Side-chain requirements of a nanobody against a heme NO-binding domain

The site on this heme NO-binding domain-containing protein from Flavobacteriales posed a problem of mixed chemistry. Its helices and loops placed valines and prolines, which favor nonpolar partners, beside glutamates, lysine and amides, which are costly to bury without hydrogen bonds. All structures and binding outcomes described here were computed, not measured.

Target sequence: MKGVVFVEILEMVEEVFGMAKADEIIQGANLPHGGAYTAVGTYPHEEAVNILVSANKVTGVEIPVMLNQFGHHLFGVFAKGYPAFFEGMAHPFDLLEKVDDYIHIEVLKLYPDAQLPRFDHEREDNVLRLTYISPRQMSSLAEGLIEASAKHFNVPLDIQMRTLDSDGSRVLFILTSPK

Starting nanobody: DVQLVESGGGLVQAGGSLRLSCAASGFTFGFNWMYWGRQAPGKGREWVSGINVNGGLKAYASSVKGRFTISRDNAKNTLYLQMNNLKPEDTALYYCVKNKYGYLRIDFESDDFDYWGQGTQVTVSS

Numbering is sequential along each chain and follows no antibody scheme. Each variant was compared with the parent sequence, the best design up to that point. Edited residues are the nanobody's, and the partners they touch are the target's.

1. Asp114→Ser removed a charge from a CDR3 position with no steady target contact. The modelled interface was essentially unchanged, and the parent sequence stayed. Serine found no partner either, suggesting that the charge mattered little.

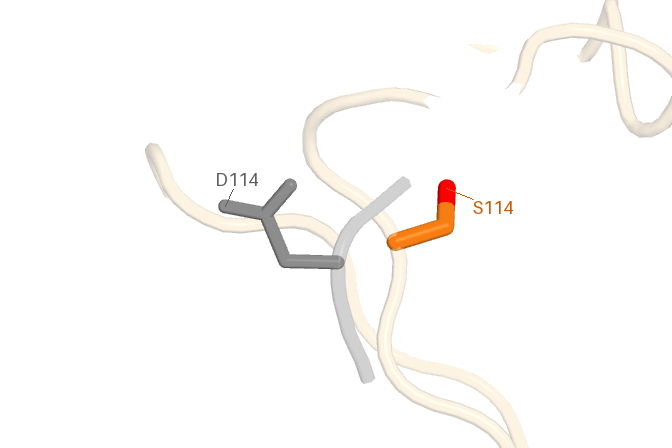
Asp114→Ser, with no target residue near enough to draw; close-ups show old side chains in gray, new ones in orange and target residues in blue. The close-ups each come from a single predicted structure, whose polar contacts are dashed; the discussion ignores those that don't recur across predictions.

2. Phe31→Asn, Asn54→Asp, Leu57→Lys and Arg105→Lys spanned all three CDRs. Phe31 had covered Ala150, Lys151 and Asn154 to Pro156; Asn54 had hydrogen-bonded to Glu143; Leu57 had rested on Pro64, Val65 and Asn68; and Arg105 had formed a salt bridge with Glu15. The modelled interface deteriorated sharply, and no reliable pose emerged. Placing an acid beside Glu143 and making nonpolar contacts polar were plausible, but inseparable, causes.

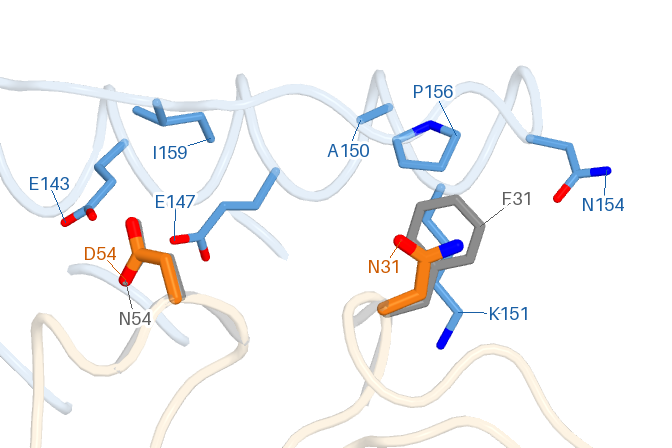
Phe31→Asn and Asn54→Asp laid onto the parent pose, near target Glu143, Lys151 and Pro156.

3. Phe31→Met and Leu57→Ile reshaped the same two nonpolar contacts, around Pro156 and Val65 respectively. The modelled interface deteriorated. Met31 no longer reached Ala150 or Val155, Ile57 exchanged Pro64 for Glu143, and the nanobody's Tyr101 lost its backbone hydrogen bond to Lys151. Hydrophobicity alone was apparently insufficient.

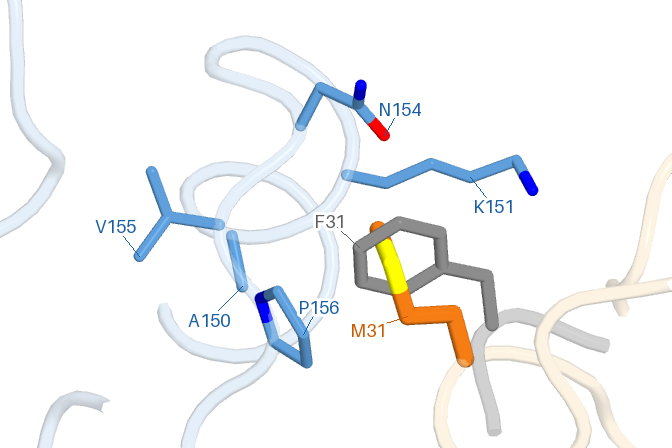
Phe31→Met beside target Ala150, Lys151 and Asn154 to Pro156.

4. Val53→Ile, Tyr101→Arg, Leu104→Ala and Ile106→Val were combined. Val53 had lain against Glu147, Tyr101 had bonded to Lys151, Leu104 had touched Val16 and Gln69, and Ile106 had met Val16 and Phe17. A large deterioration of the modelled interface followed. With the pose uncertain, no individual edit could be blamed.

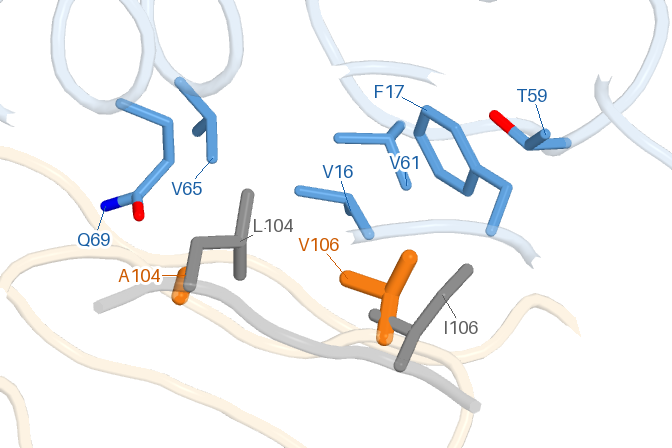
Ile106→Val and Leu104→Ala near target Val16, Phe17, Val65 and Gln69.

5. Phe113→Tyr added a hydroxyl to a CDR3 ring that made no lasting target contact. The modelled interface improved, and this variant became the parent sequence. Tyr113 also stayed clear of the target, while the nanobody's Arg105 stopped packing against Glu15. The contacts did not explain the gain.

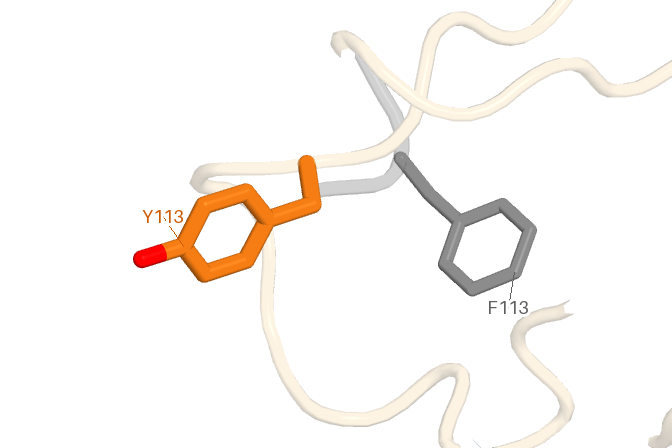
Phe113→Tyr, with no target residue within drawing distance.

6. Phe31→Tyr extended the ring lying on Ala150 to Pro156, and Leu57→Asp replaced the side chain on Pro64, Val65 and Asn68. The modelled interface deteriorated severely, leaving no dependable pose. A carboxylate would be poorly solvated against proline and valine, although the tyrosine may have contributed.

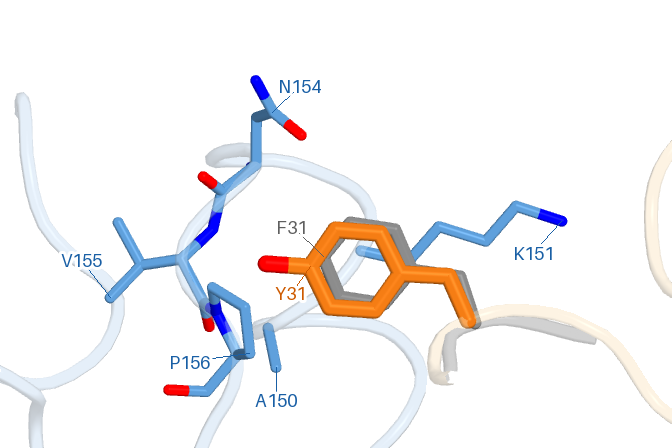
Phe31→Tyr laid onto the parent pose, beside target Ala150, Lys151 and Pro156.

7. Leu104→Thr altered a CDR3 residue that touched Val16 and Gln69 and bonded to the latter through its backbone. This edit alone made the modelled interface deteriorate greatly, and the nanobody could not be placed with confidence. Threonine's hydroxyl or its branching near the backbone may have suited the position poorly.

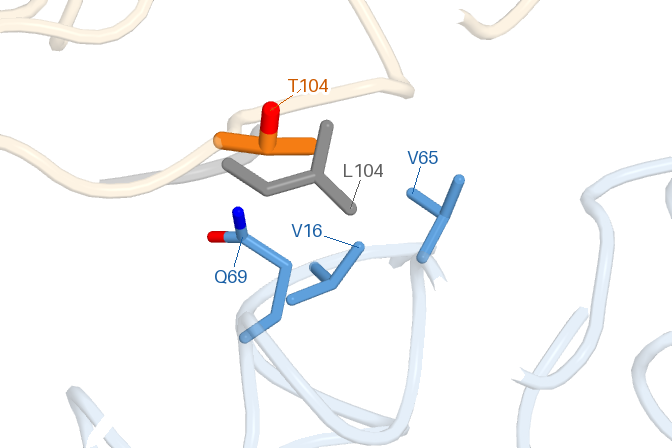
Leu104→Thr near target Val16, Val65 and Gln69.

8. Val53→Ile and Tyr101→Arg, at the contacts with Glu147 and Lys151, were joined by Tyr103→His and Asp107→Asn. In the current parent, Tyr103 lay on Glu15, and Asp107 paired its backbone with Val16 while touching Phe17 and Gly18. The modelled interface deteriorated markedly. Yet Ile53 and Asn107 preserved their contacts, Arg101 added a salt bridge to Glu15, and His103 hydrogen-bonded to that glutamate. These contacts left the loss unexplained.

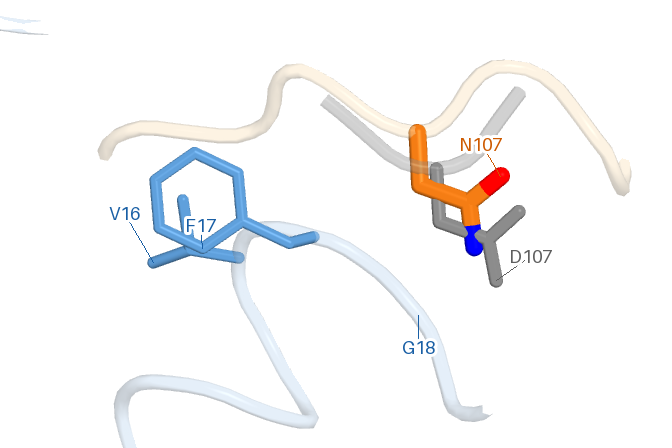
Asp107→Asn against target Val16, Phe17 and Gly18.

9. Leu57→Ala shortened the side chain on Pro64, Val65 and Asn68, while Asp107→Tyr enlarged the residue paired with Val16. The modelled interface deteriorated. Ala57 only grazed Val65. Tyr107 bonded to the backbone of Glu15, but the pairing with Val16 disappeared, as did the bond from the nanobody's Arg105 to Glu15. Lost packing or lost backbone pairing could have been responsible.

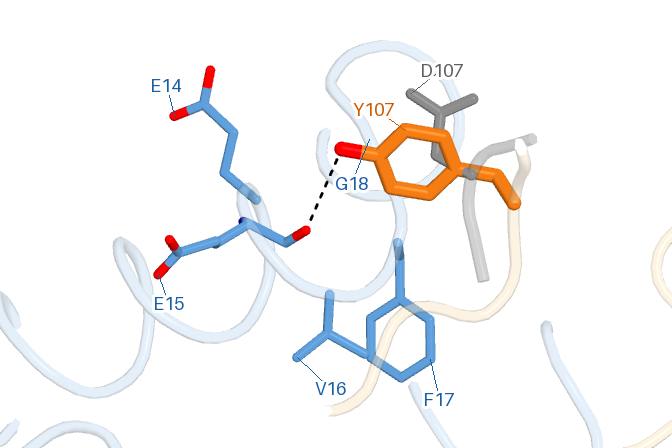
Asp107→Tyr alongside target Glu14 to Gly18.

10. Phe31→Thr removed the ring covering Ala150, Lys151 and Asn154 to Pro156, and Asn99→Asp changed a CDR3 residue without a steady partner. The modelled interface improved, so both edits entered the parent sequence. Thr31 retained Ala150, Lys151 and Pro156, and Asp99 remained out of contact. The nanobody's Thr28 now touched Pro156 and hydrogen-bonded to Asn154, and its Asn32 bonded to Lys151 as Tyr101 let go. A smaller residue may have let CDR1 settle closer, though neither edit was tested alone.

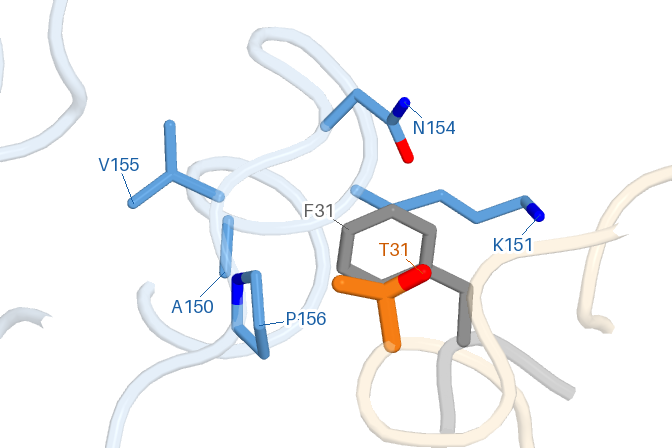
Phe31→Thr beside target Ala150, Lys151, Asn154 and Pro156.

11. Leu57→Asn put an amide of similar size where leucine met Pro64, Val65 and Asn68. The modelled interface deteriorated steeply. Asn57 kept Val65 and hydrogen-bonded to Glu143 but abandoned Pro64 and Asn68, and the nanobody's Trp33 stopped packing on Asn68. The new bond apparently could not repay the lost nonpolar fit.

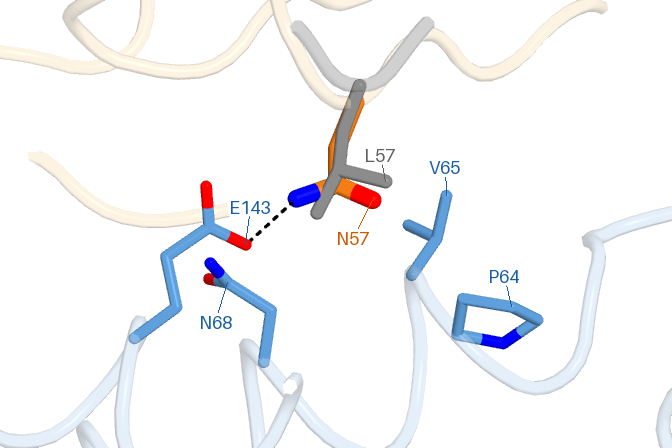
Leu57→Asn among target Pro64, Val65, Asn68 and Glu143.

12. Asn52→Trp, Lys58→Arg, Lys100→Arg and Asp107→Glu each enlarged a side chain. Asn52 had hydrogen-bonded to Glu147, the lysines had brushed Val65 and Lys151 respectively, and Asp107 had paired with Val16. The modelled interface deteriorated heavily, with no credible pose. Crowding by tryptophan at a compact polar contact was one possible cause.

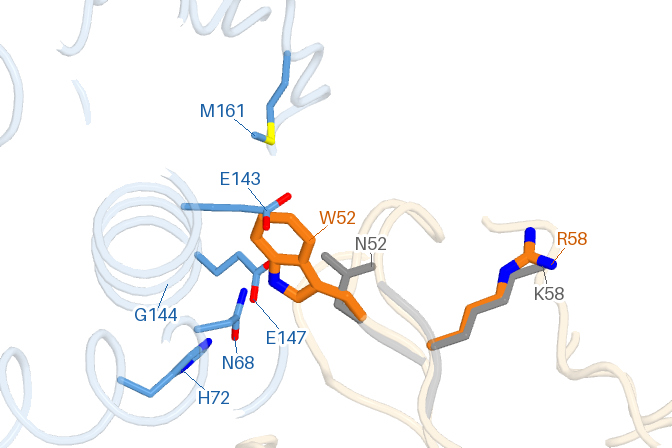
Asn52→Trp and Lys58→Arg laid onto the parent pose, near target Asn68, Glu143 and Glu147.

13. Leu57→Phe offered a larger nonpolar group to leucine's partners, Pro64, Val65 and Asn68. Deterioration of the modelled interface was substantial. Phe57 kept those partners and also reached Ser140 and Glu143, but the nanobody's Trp33 again lost its packing on Asn68. The ring may have disturbed its neighbors, implying that shape mattered more than reach.

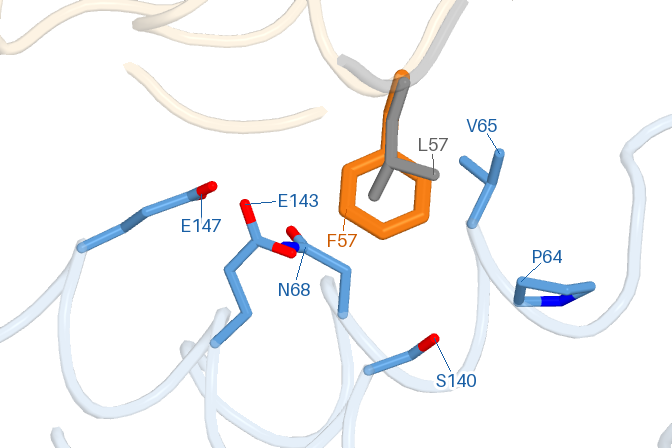
Leu57→Phe amid target Pro64, Val65, Asn68, Ser140 and Glu143.

14. Leu57→Ile and Ala59→Tyr changed residues resting on Val65, alongside Arg105→Met, at a faint contact with Glu15 and Val16, and Asp107→Met, at the backbone pairing with Val16. The modelled interface deteriorated drastically. Ile57 kept leucine's partners, Tyr59 and Met105 both lay on Val61 and Val65, and Met107 moved to Glu15. The pairing vanished, and the nanobody's Leu104 lost Val16 and its bond to Gln69, suggesting that CDR3 had been displaced.

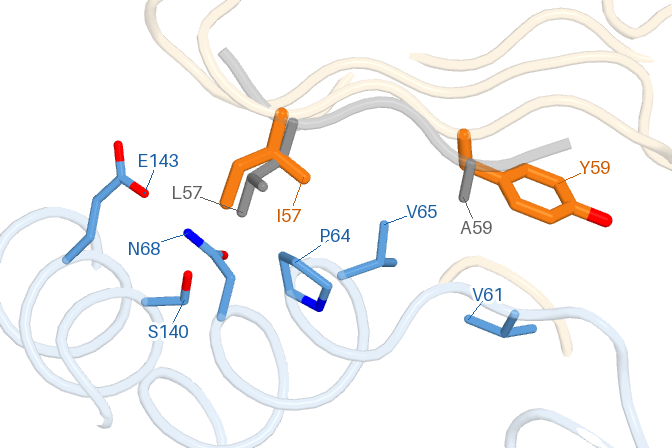
Leu57→Ile and Ala59→Tyr near target Val61, Pro64, Val65 and Asn68.

15. Gly102→Met added a side chain where CDR3 had only skimmed Gln69, His72 and Lys151. The modelled interface held about level, and the edit was not retained. Met102 settled on Val16 and Gln69, while the nanobody's Leu104 lost Gln69 and its Ile106 stopped packing on Val16. Methionine seemed merely to take over its neighbors' contacts.

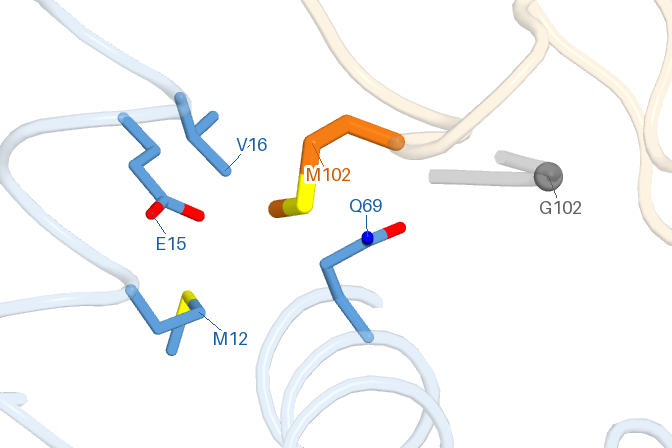
Gly102→Met near target Val16 and Gln69, with the old binder laid onto the new pose.

16. Leu104→Ala trimmed the side chain lying on Val16 and Gln69. The modelled interface showed no appreciable change, and leucine stayed in the parent sequence. Ala104 scarcely reached Gln69, so leucine's bulk appeared dispensable here. Threonine's earlier effect may therefore have reflected polarity or branching, although it arose in a different parent.

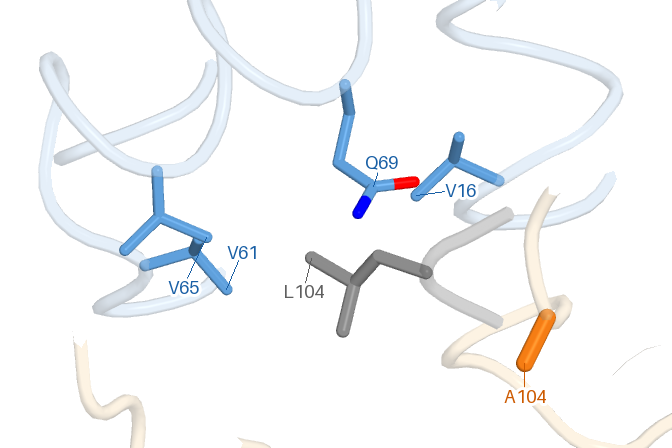
Leu104→Ala near target Val16, Val65 and Gln69.

17. Thr28→Arg, Trp33→Phe, Val53→Pro and Leu57→Ile were made together. Thr28 had engaged Asn154 and Pro156, Val53 had touched Glu147, and Leu57 and Trp33 had shared Val65 and Asn68, with Trp33 also hydrogen-bonding to Asn68 and Glu147. The modelled interface deteriorated profoundly and gave no trustworthy pose. Phenylalanine lacks the indole NH and proline constrains the backbone, but neither effect was isolated.

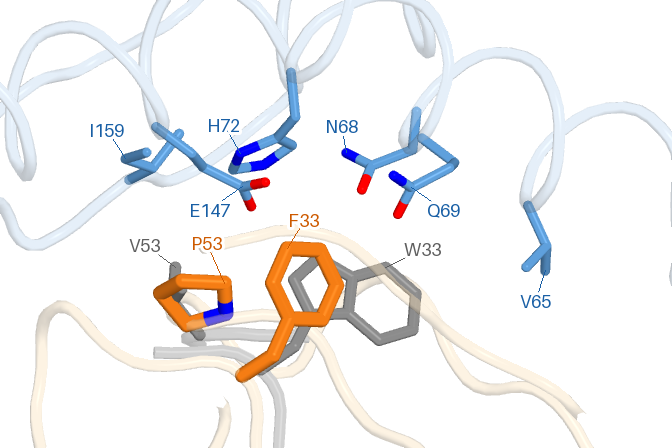
Trp33→Phe and Val53→Pro near target Val65, Asn68 and Glu147.

18. Tyr101→Ala and Tyr103→Thr removed rings that brushed Lys151 and rested on His72, respectively, while Glu109→Asp and Asp114→Ser changed residues without steady contacts. The modelled interface improved, and all four edits were kept. Ala101 and Thr103 made the same contacts as the tyrosines, and Asp109 and Ser114 made none. The rings were apparently unnecessary, but the contacts did not account for the gain.

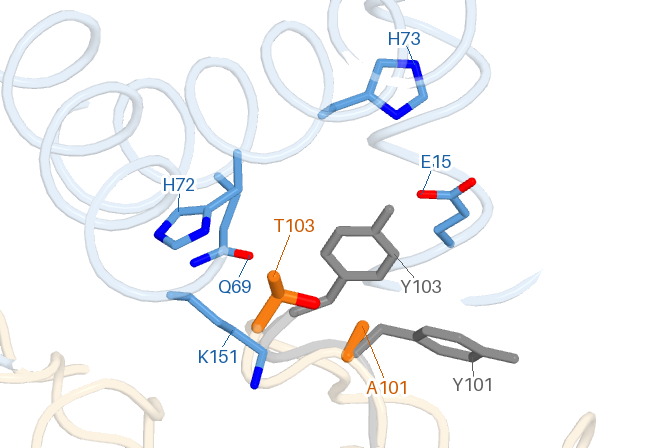
Tyr103→Thr and Tyr101→Ala near target Gln69, His72 and Lys151.

This last variant was the best overall, with a confidently modelled interface greatly improved over the start. It carried Phe31→Thr, Asn99→Asp, Tyr101→Ala, Tyr103→Thr, Glu109→Asp, Phe113→Tyr and Asp114→Ser.

Final nanobody: DVQLVESGGGLVQAGGSLRLSCAASGFTFGTNWMYWGRQAPGKGREWVSGINVNGGLKAYASSVKGRFTISRDNAKNTLYLQMNNLKPEDTALYYCVKDKAGTLRIDFDSDDYSYWGQGTQVTVSS

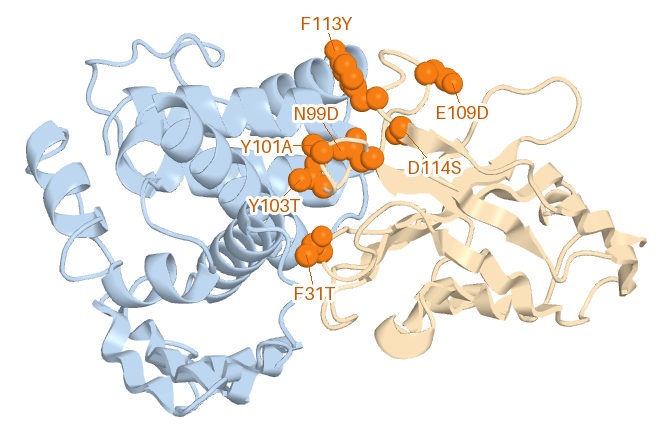
The final complex, with the target pale blue, the nanobody pale orange and side chains differing from the start as orange spheres.

The predictions favored leucine at nanobody position 57, fitted against target Pro64, Val65 and Asn68; every variant replacing it fared worse, including single edits to asparagine and phenylalanine. Nearby, the nanobody's Trp33 and Asn52 supplied hydrogen bonds to target Glu147, although neither was tested alone. In CDR1, the favored arrangement was a small Thr31, with Thr28 and Asn32 bonding to target Asn154 and Lys151. In CDR3, Ile106 and Asp107 paired their backbones with target Val16 and packed on Phe17, small residues sufficed at 101 and 103, and position 104 accepted leucine or alanine. The predictions argued against threonine at 104, polar or aromatic residues at 57, and new contacts gained at the expense of the backbone pairing with the target's Val16.